Designing a nanobody against a plant B3 domain

The target was a B3 domain-containing protein from Forsythieae, possibly just one domain of it. Its site combined a patch of strands with neighboring loops and helices.

Target sequence: MDTDQGKNIVLLGDKPLAAEFHRQSFFKVLLCDANFEQVRIPSGFLLHAQVTEEPFGVRTLTGPSGHKWKVKLSIEGKNIYIKDGWQRFYRENSLKDYDFLVFRQCGNFNFDVQIFDKRGVEKTNR

Starting nanobody: QVQLQESGGGLVQPGGSLRLSCSASGSVFGIVMMGWYRQALGKQRELVANIEIDGDTNYIDSVKGRFTISRDNAKNMVYLQMNSLKPEDTAVYFCNAVQLFLFPRPHLDIYWGQGTQVTVSS

The target's strands contributed Phe27, Lys28, Val29, Tyr98 and Phe100, bordered by loops carrying Leu31, Arg40 and Lys118 to Gly120. Numbering is sequential along each chain, rather than by an antibody scheme. All structures and binding changes here were computational predictions, not observations. Each round was compared with the working design, the best one up to that point.

Round 1 combined Leu100Thr and Pro106Met in the nanobody's CDR3, and the predicted effect was neutral. Thr100 still met target Phe27, and Met106 lay against target Phe100 as the proline had. Neither gained a partner, and both were dropped.

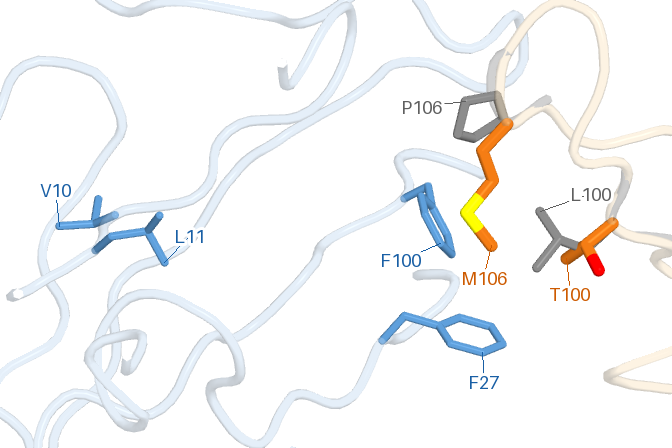
Leu100Thr and Pro106Met near target Phe27 and Phe100, with old side chains gray, new ones orange and target residues blue. Throughout, dashed lines are the polar contacts of just the one model drawn; the text goes by what most predictions agree on, which may be fewer bonds.

Round 2 tried Phe101Leu and Phe103Tyr in CDR3, which together were computed to be favorable. Neither position touched the target consistently before or after, so contacts did not explain the gain. Both entered the working design.

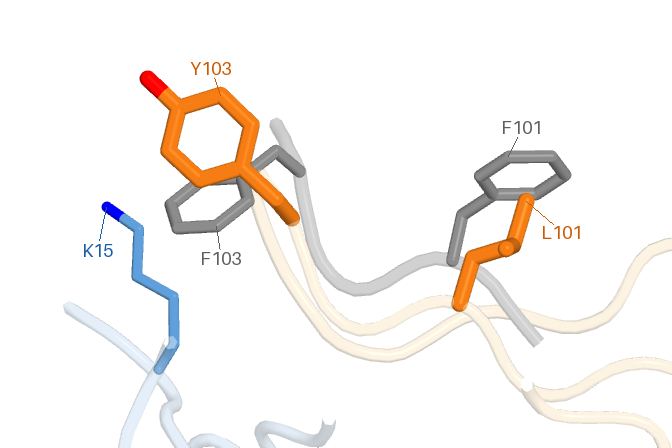
Phe101Leu and Phe103Tyr with target Lys15.

Round 3, Ile110Phe in CDR3, was predicted to bind far worse and was discarded. Ile110 had rested against target Tyr98, but with phenylalanine the complex could not be modelled reliably. The larger, rigid ring probably did not fit there.

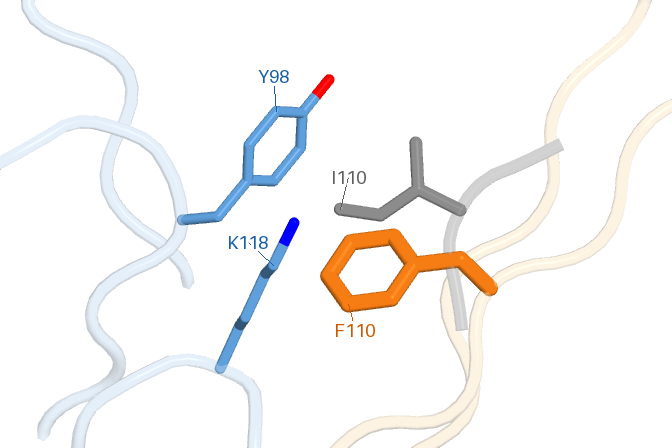
Ile110Phe with target Tyr98 and Lys118.

In round 4, Asn50Met in CDR2 left predicted binding about the same. Asparagine had grazed target Leu31 and Ala34, and methionine brushed only Ala34. The extra hydrophobic surface apparently found little to cover, and Asn50 stayed.

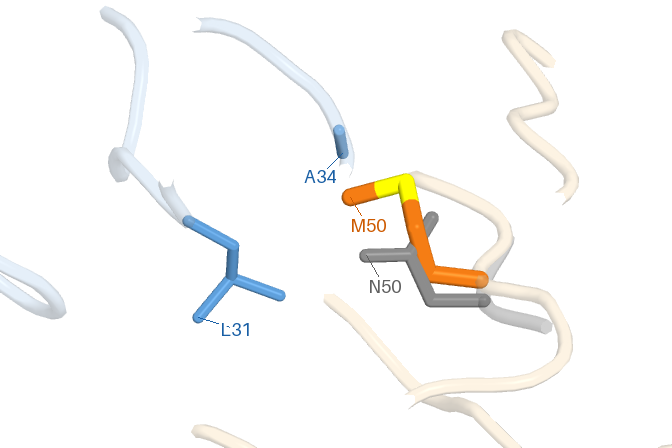
Asn50Met with target Leu31 and Ala34.

Round 5 tested Pro106Met alone, and the predicted effect was positive. Proline had touched target Phe100, while methionine also reached Phe116, plausibly because its long, flexible side chain suits aromatic surfaces. It was kept. The neutral result in round 1 could have reflected either Thr100 or the earlier CDR3 background.

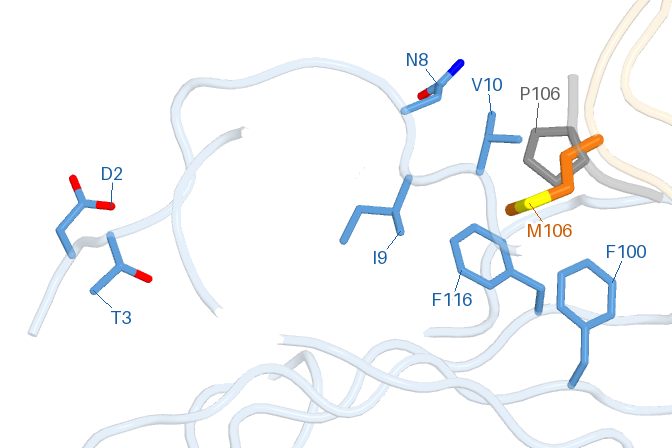
Pro106Met with target Val10, Phe100 and Phe116.

Round 6 paired Asp54Tyr in CDR2 with Leu108Tyr in CDR3 and was computed to be strongly unfavorable. Asp54 had formed a salt bridge with target Arg40. Leu108 had nestled among target Val29, Tyr98, Phe100 and Lys118, with a backbone hydrogen bond to Lys118. No dependable binding arrangement remained, perhaps through lost charge, crowding or both, and the pair was dropped.

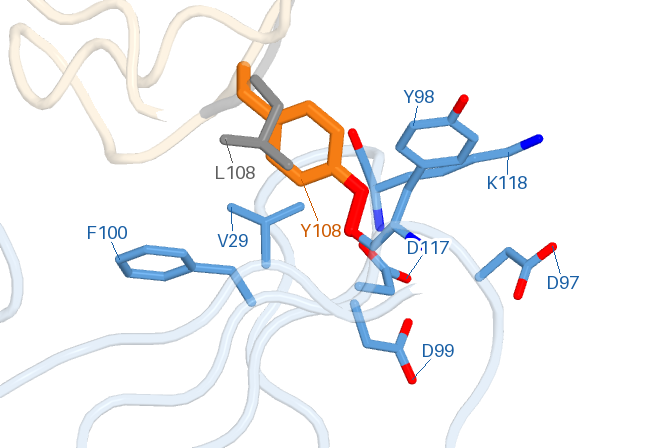
Leu108Tyr with target Val29, Tyr98, Phe100 and Lys118.

For round 7, Met106Leu, the predicted effect was negative. Leucine held on to target Phe100 but lost Phe116, and nanobody Phe29 lost target Leu12. Hydrophobicity alone seemed insufficient without methionine's reach, so Met106 remained.

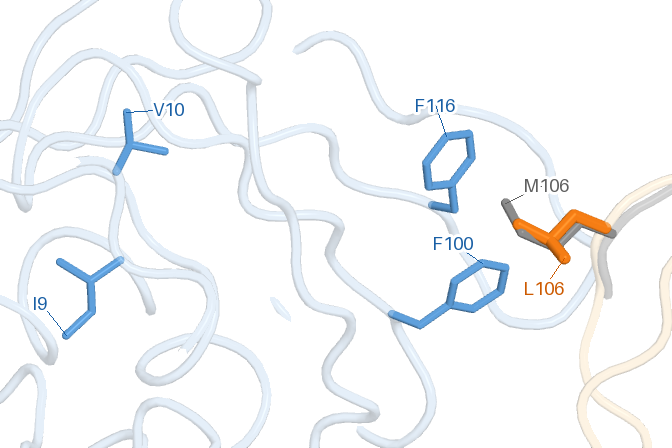
Met106Leu with target Phe100 and Phe116.

Round 8 combined Met106Val and His107Gly in CDR3, and this variant was predicted to bind worse. The shorter valine also lost target Phe116, and the Phe29 contact again disappeared. His107 had leaned on target Arg119, whereas glycine, with no side chain, only skimmed that area. Either substitution could have contributed, and neither was kept.

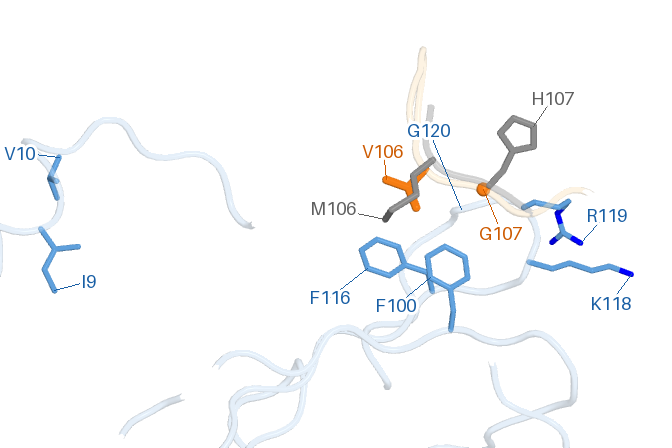
Met106Val and His107Gly with target Phe100, Phe116 and Arg119.

Round 9, Leu102Met in CDR3, made no clear difference to predicted binding. Leucine's contacts with target Val10 and Leu17 gave way to glancing ones with Leu12 and Gly13. Nanobody Phe29 lost target Leu12 here too, suggesting that this contact mattered little. Leu102 stayed.

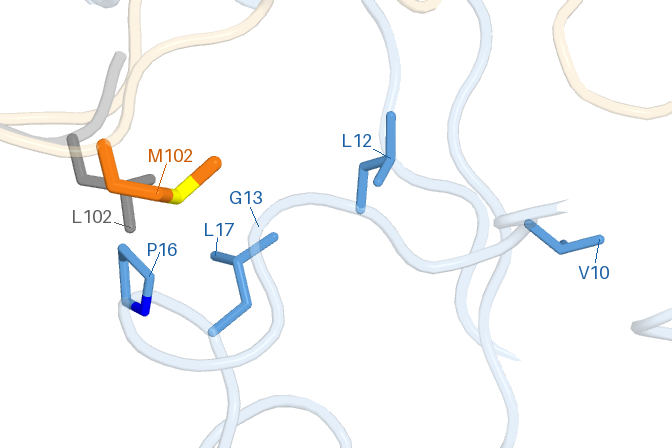
Leu102Met with target Val10, Leu12, Gly13 and Leu17.

Round 10 tried Leu108Phe and Ile110Ala in CDR3, with a large negative predicted effect. Both original side chains had met target Tyr98, and the variant could not be placed on the target with confidence. Extra bulk at 108 or a cavity at 110 might have been responsible. Both were rejected.

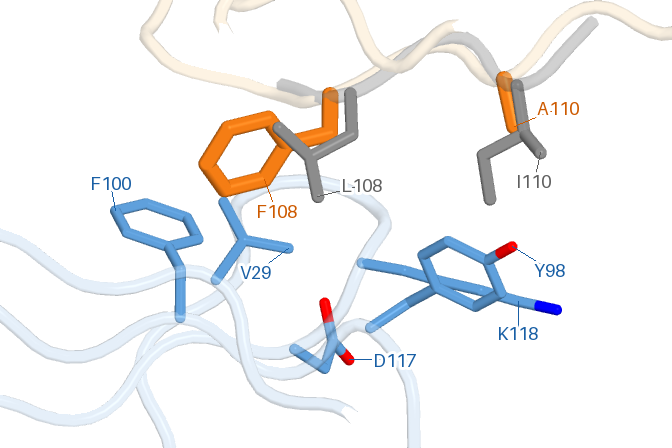
Leu108Phe and Ile110Ala with target Val29, Tyr98 and Phe100.

In round 11, Met33Glu in CDR1 with Met106Val was computed to be very unfavorable and was set aside. Met33 had covered target Val29 and Leu31, and Met106 the two phenylalanines, but the variant yielded no trustworthy complex. Valine had done less predicted harm in round 8, which cast suspicion on burying glutamate's charge against hydrophobic residues, though that was never isolated.

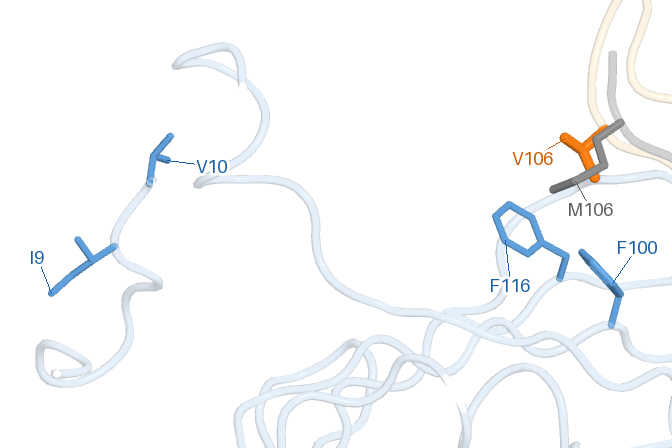
Met106Val with target Phe100 and Phe116.

Round 12, Val32Asn in CDR1, was predicted to bind better and was carried forward. Valine had contacted target Phe27, while asparagine only brushed Val29. In CDR3, Arg105 gained target Leu11 and Gly120, and Met106 formed a backbone hydrogen bond with Leu11, its side chain now lying against Leu12, Leu17 and Phe27. Removing valine may have let that loop resettle. The gain came despite nanobody Phe29, Tyr37 and Leu47 losing their contacts with target Leu12, Tyr98 and Leu31, respectively.

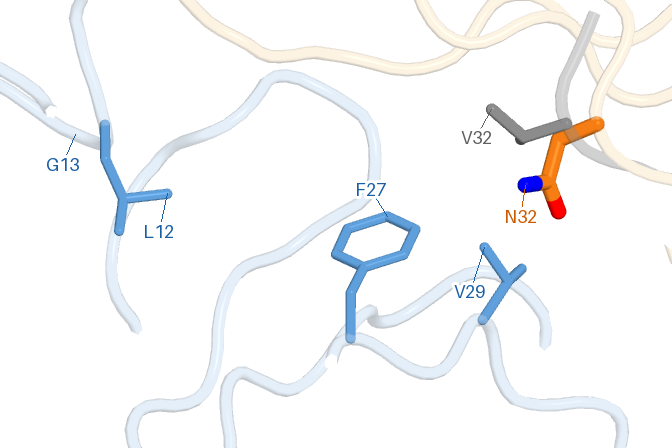
Val32Asn with target Leu12, Phe27 and Val29.

Round 13 paired Asp56Asn in CDR2 with Tyr103Ala in CDR3, and the predicted effect was negative. The salt bridge from Asp56 to target Arg40 became a hydrogen bond, and alanine lost the contact tyrosine had by then made with target Thr3. Either loss could have mattered, and regaining the hydrogen bond from framework Tyr37 to target Tyr98 did not compensate. Both were dropped.

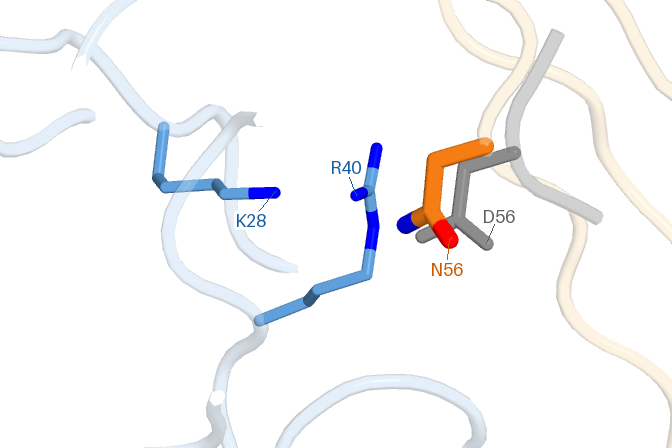
Asp56Asn with target Lys28 and Arg40.

Round 14, Met106Pro with His107Arg, was predicted to bind much worse. Proline, which lacks an amide hydrogen, lost the backbone bond to target Leu11 and methionine's hydrophobic partners, instead meeting Phe100 and bonding to the Gly120 backbone. Arg107 still touched target Arg119, putting like charges together. Nanobody Leu102 and Arg105 also lost contacts, suggesting a displaced loop. Neither substitution was retained.

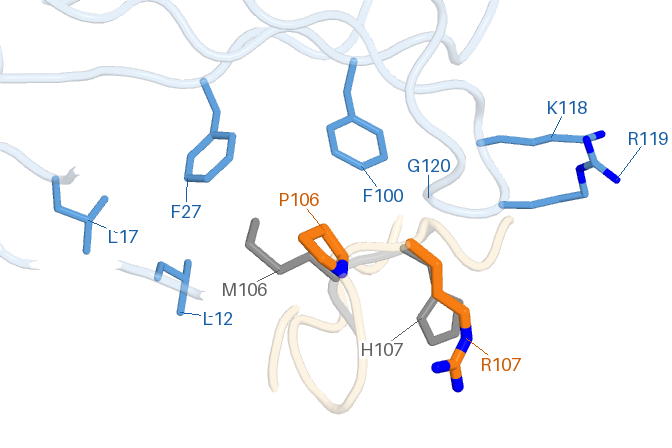
Met106Pro and His107Arg with target Leu12, Leu17, Phe27, Phe100 and Arg119.

Round 15 combined Phe29Ser in CDR1 with Leu100Lys in CDR3 and was computed to be favorable. Position 29 had no stable partner before or after. Lys100 met target Phe27 as leucine had, perhaps through its hydrocarbon stem, and Met106 added target Phe100. Credit could not be divided, and both joined the working design.

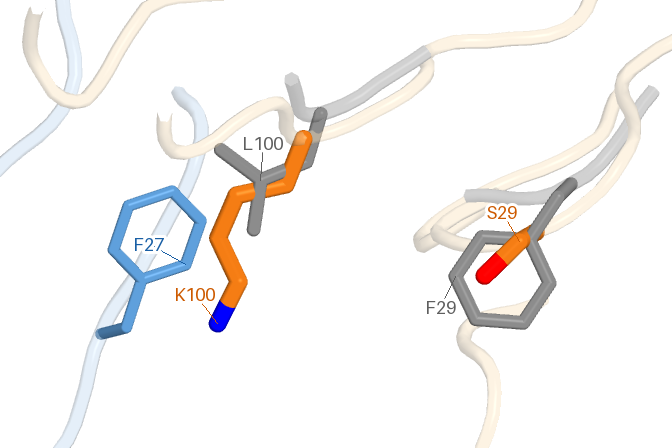
Phe29Ser and Leu100Lys with target Phe27.

In round 16, His107Trp had a strongly negative predicted effect and was rejected. Tryptophan still touched target Arg119, but nanobody Leu102 lost target Val10, and Arg105 traded its packing against Leu11 and Gly120 for a hydrogen bond to the Gly120 backbone. The resemblance to round 14 suggested that a large side chain here dislodged the loop.

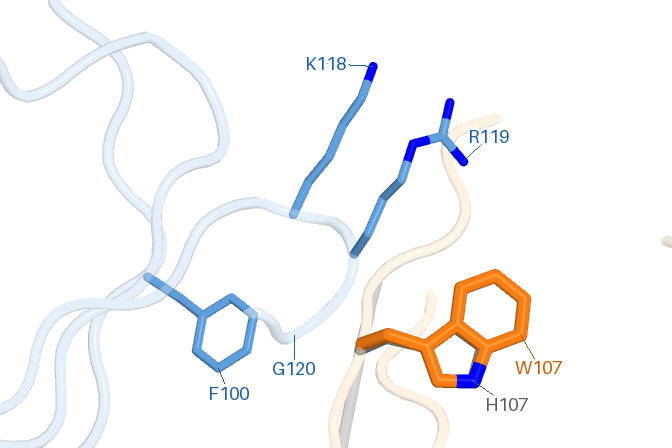
His107Trp with target Phe100, Lys118, Arg119 and Gly120.

The best design overall came from round 15, carrying Phe29Ser, Val32Asn, Leu100Lys, Phe101Leu, Phe103Tyr and Pro106Met. It was predicted to bind far better than the start, with a confidently modelled interface.

Final nanobody: QVQLQESGGGLVQPGGSLRLSCSASGSVSGINMMGWYRQALGKQRELVANIEIDGDTNYIDSVKGRFTISRDNAKNMVYLQMNSLKPEDTAVYFCNAVQKLLYPRMHLDIYWGQGTQVTVSS

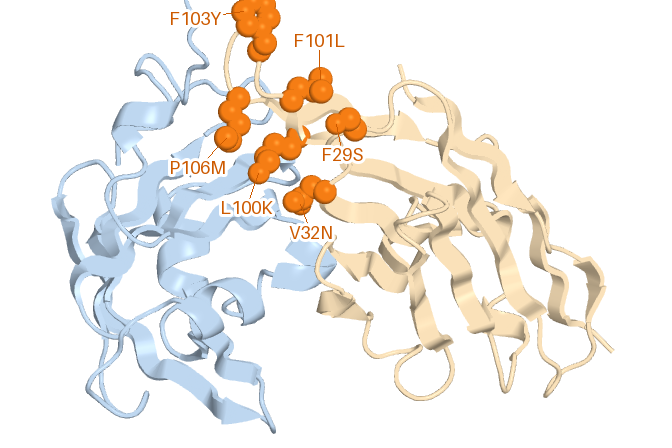
The whole final complex, with the target pale blue, the nanobody pale orange and side chains differing from the start as orange spheres.

Overall, the predictions favored well-fitted aliphatic side chains on this target's hydrophobic patch: nanobody Leu108 and Ile110 at target Tyr98, Met33 over Val29 and Leu31, and a flexible Met106 reaching Leu12, Leu17, Phe27 and Phe100. Asn32 was preferred to valine, apparently for its effect on CDR3, and the medium-sized His107 suited target Arg119. Acidic Glu52 and Asp56 complemented target Lys28 and Arg40, though neither was tested alone, while positions 50, 100 and 102 tolerated change.

The clearest things to avoid were phenylalanine at 110, tryptophan at 107 and leucine at 106. On the weaker evidence of paired substitutions, the predictions also argued against aromatics at 108, a negative charge at 33 and removing the charge at 56.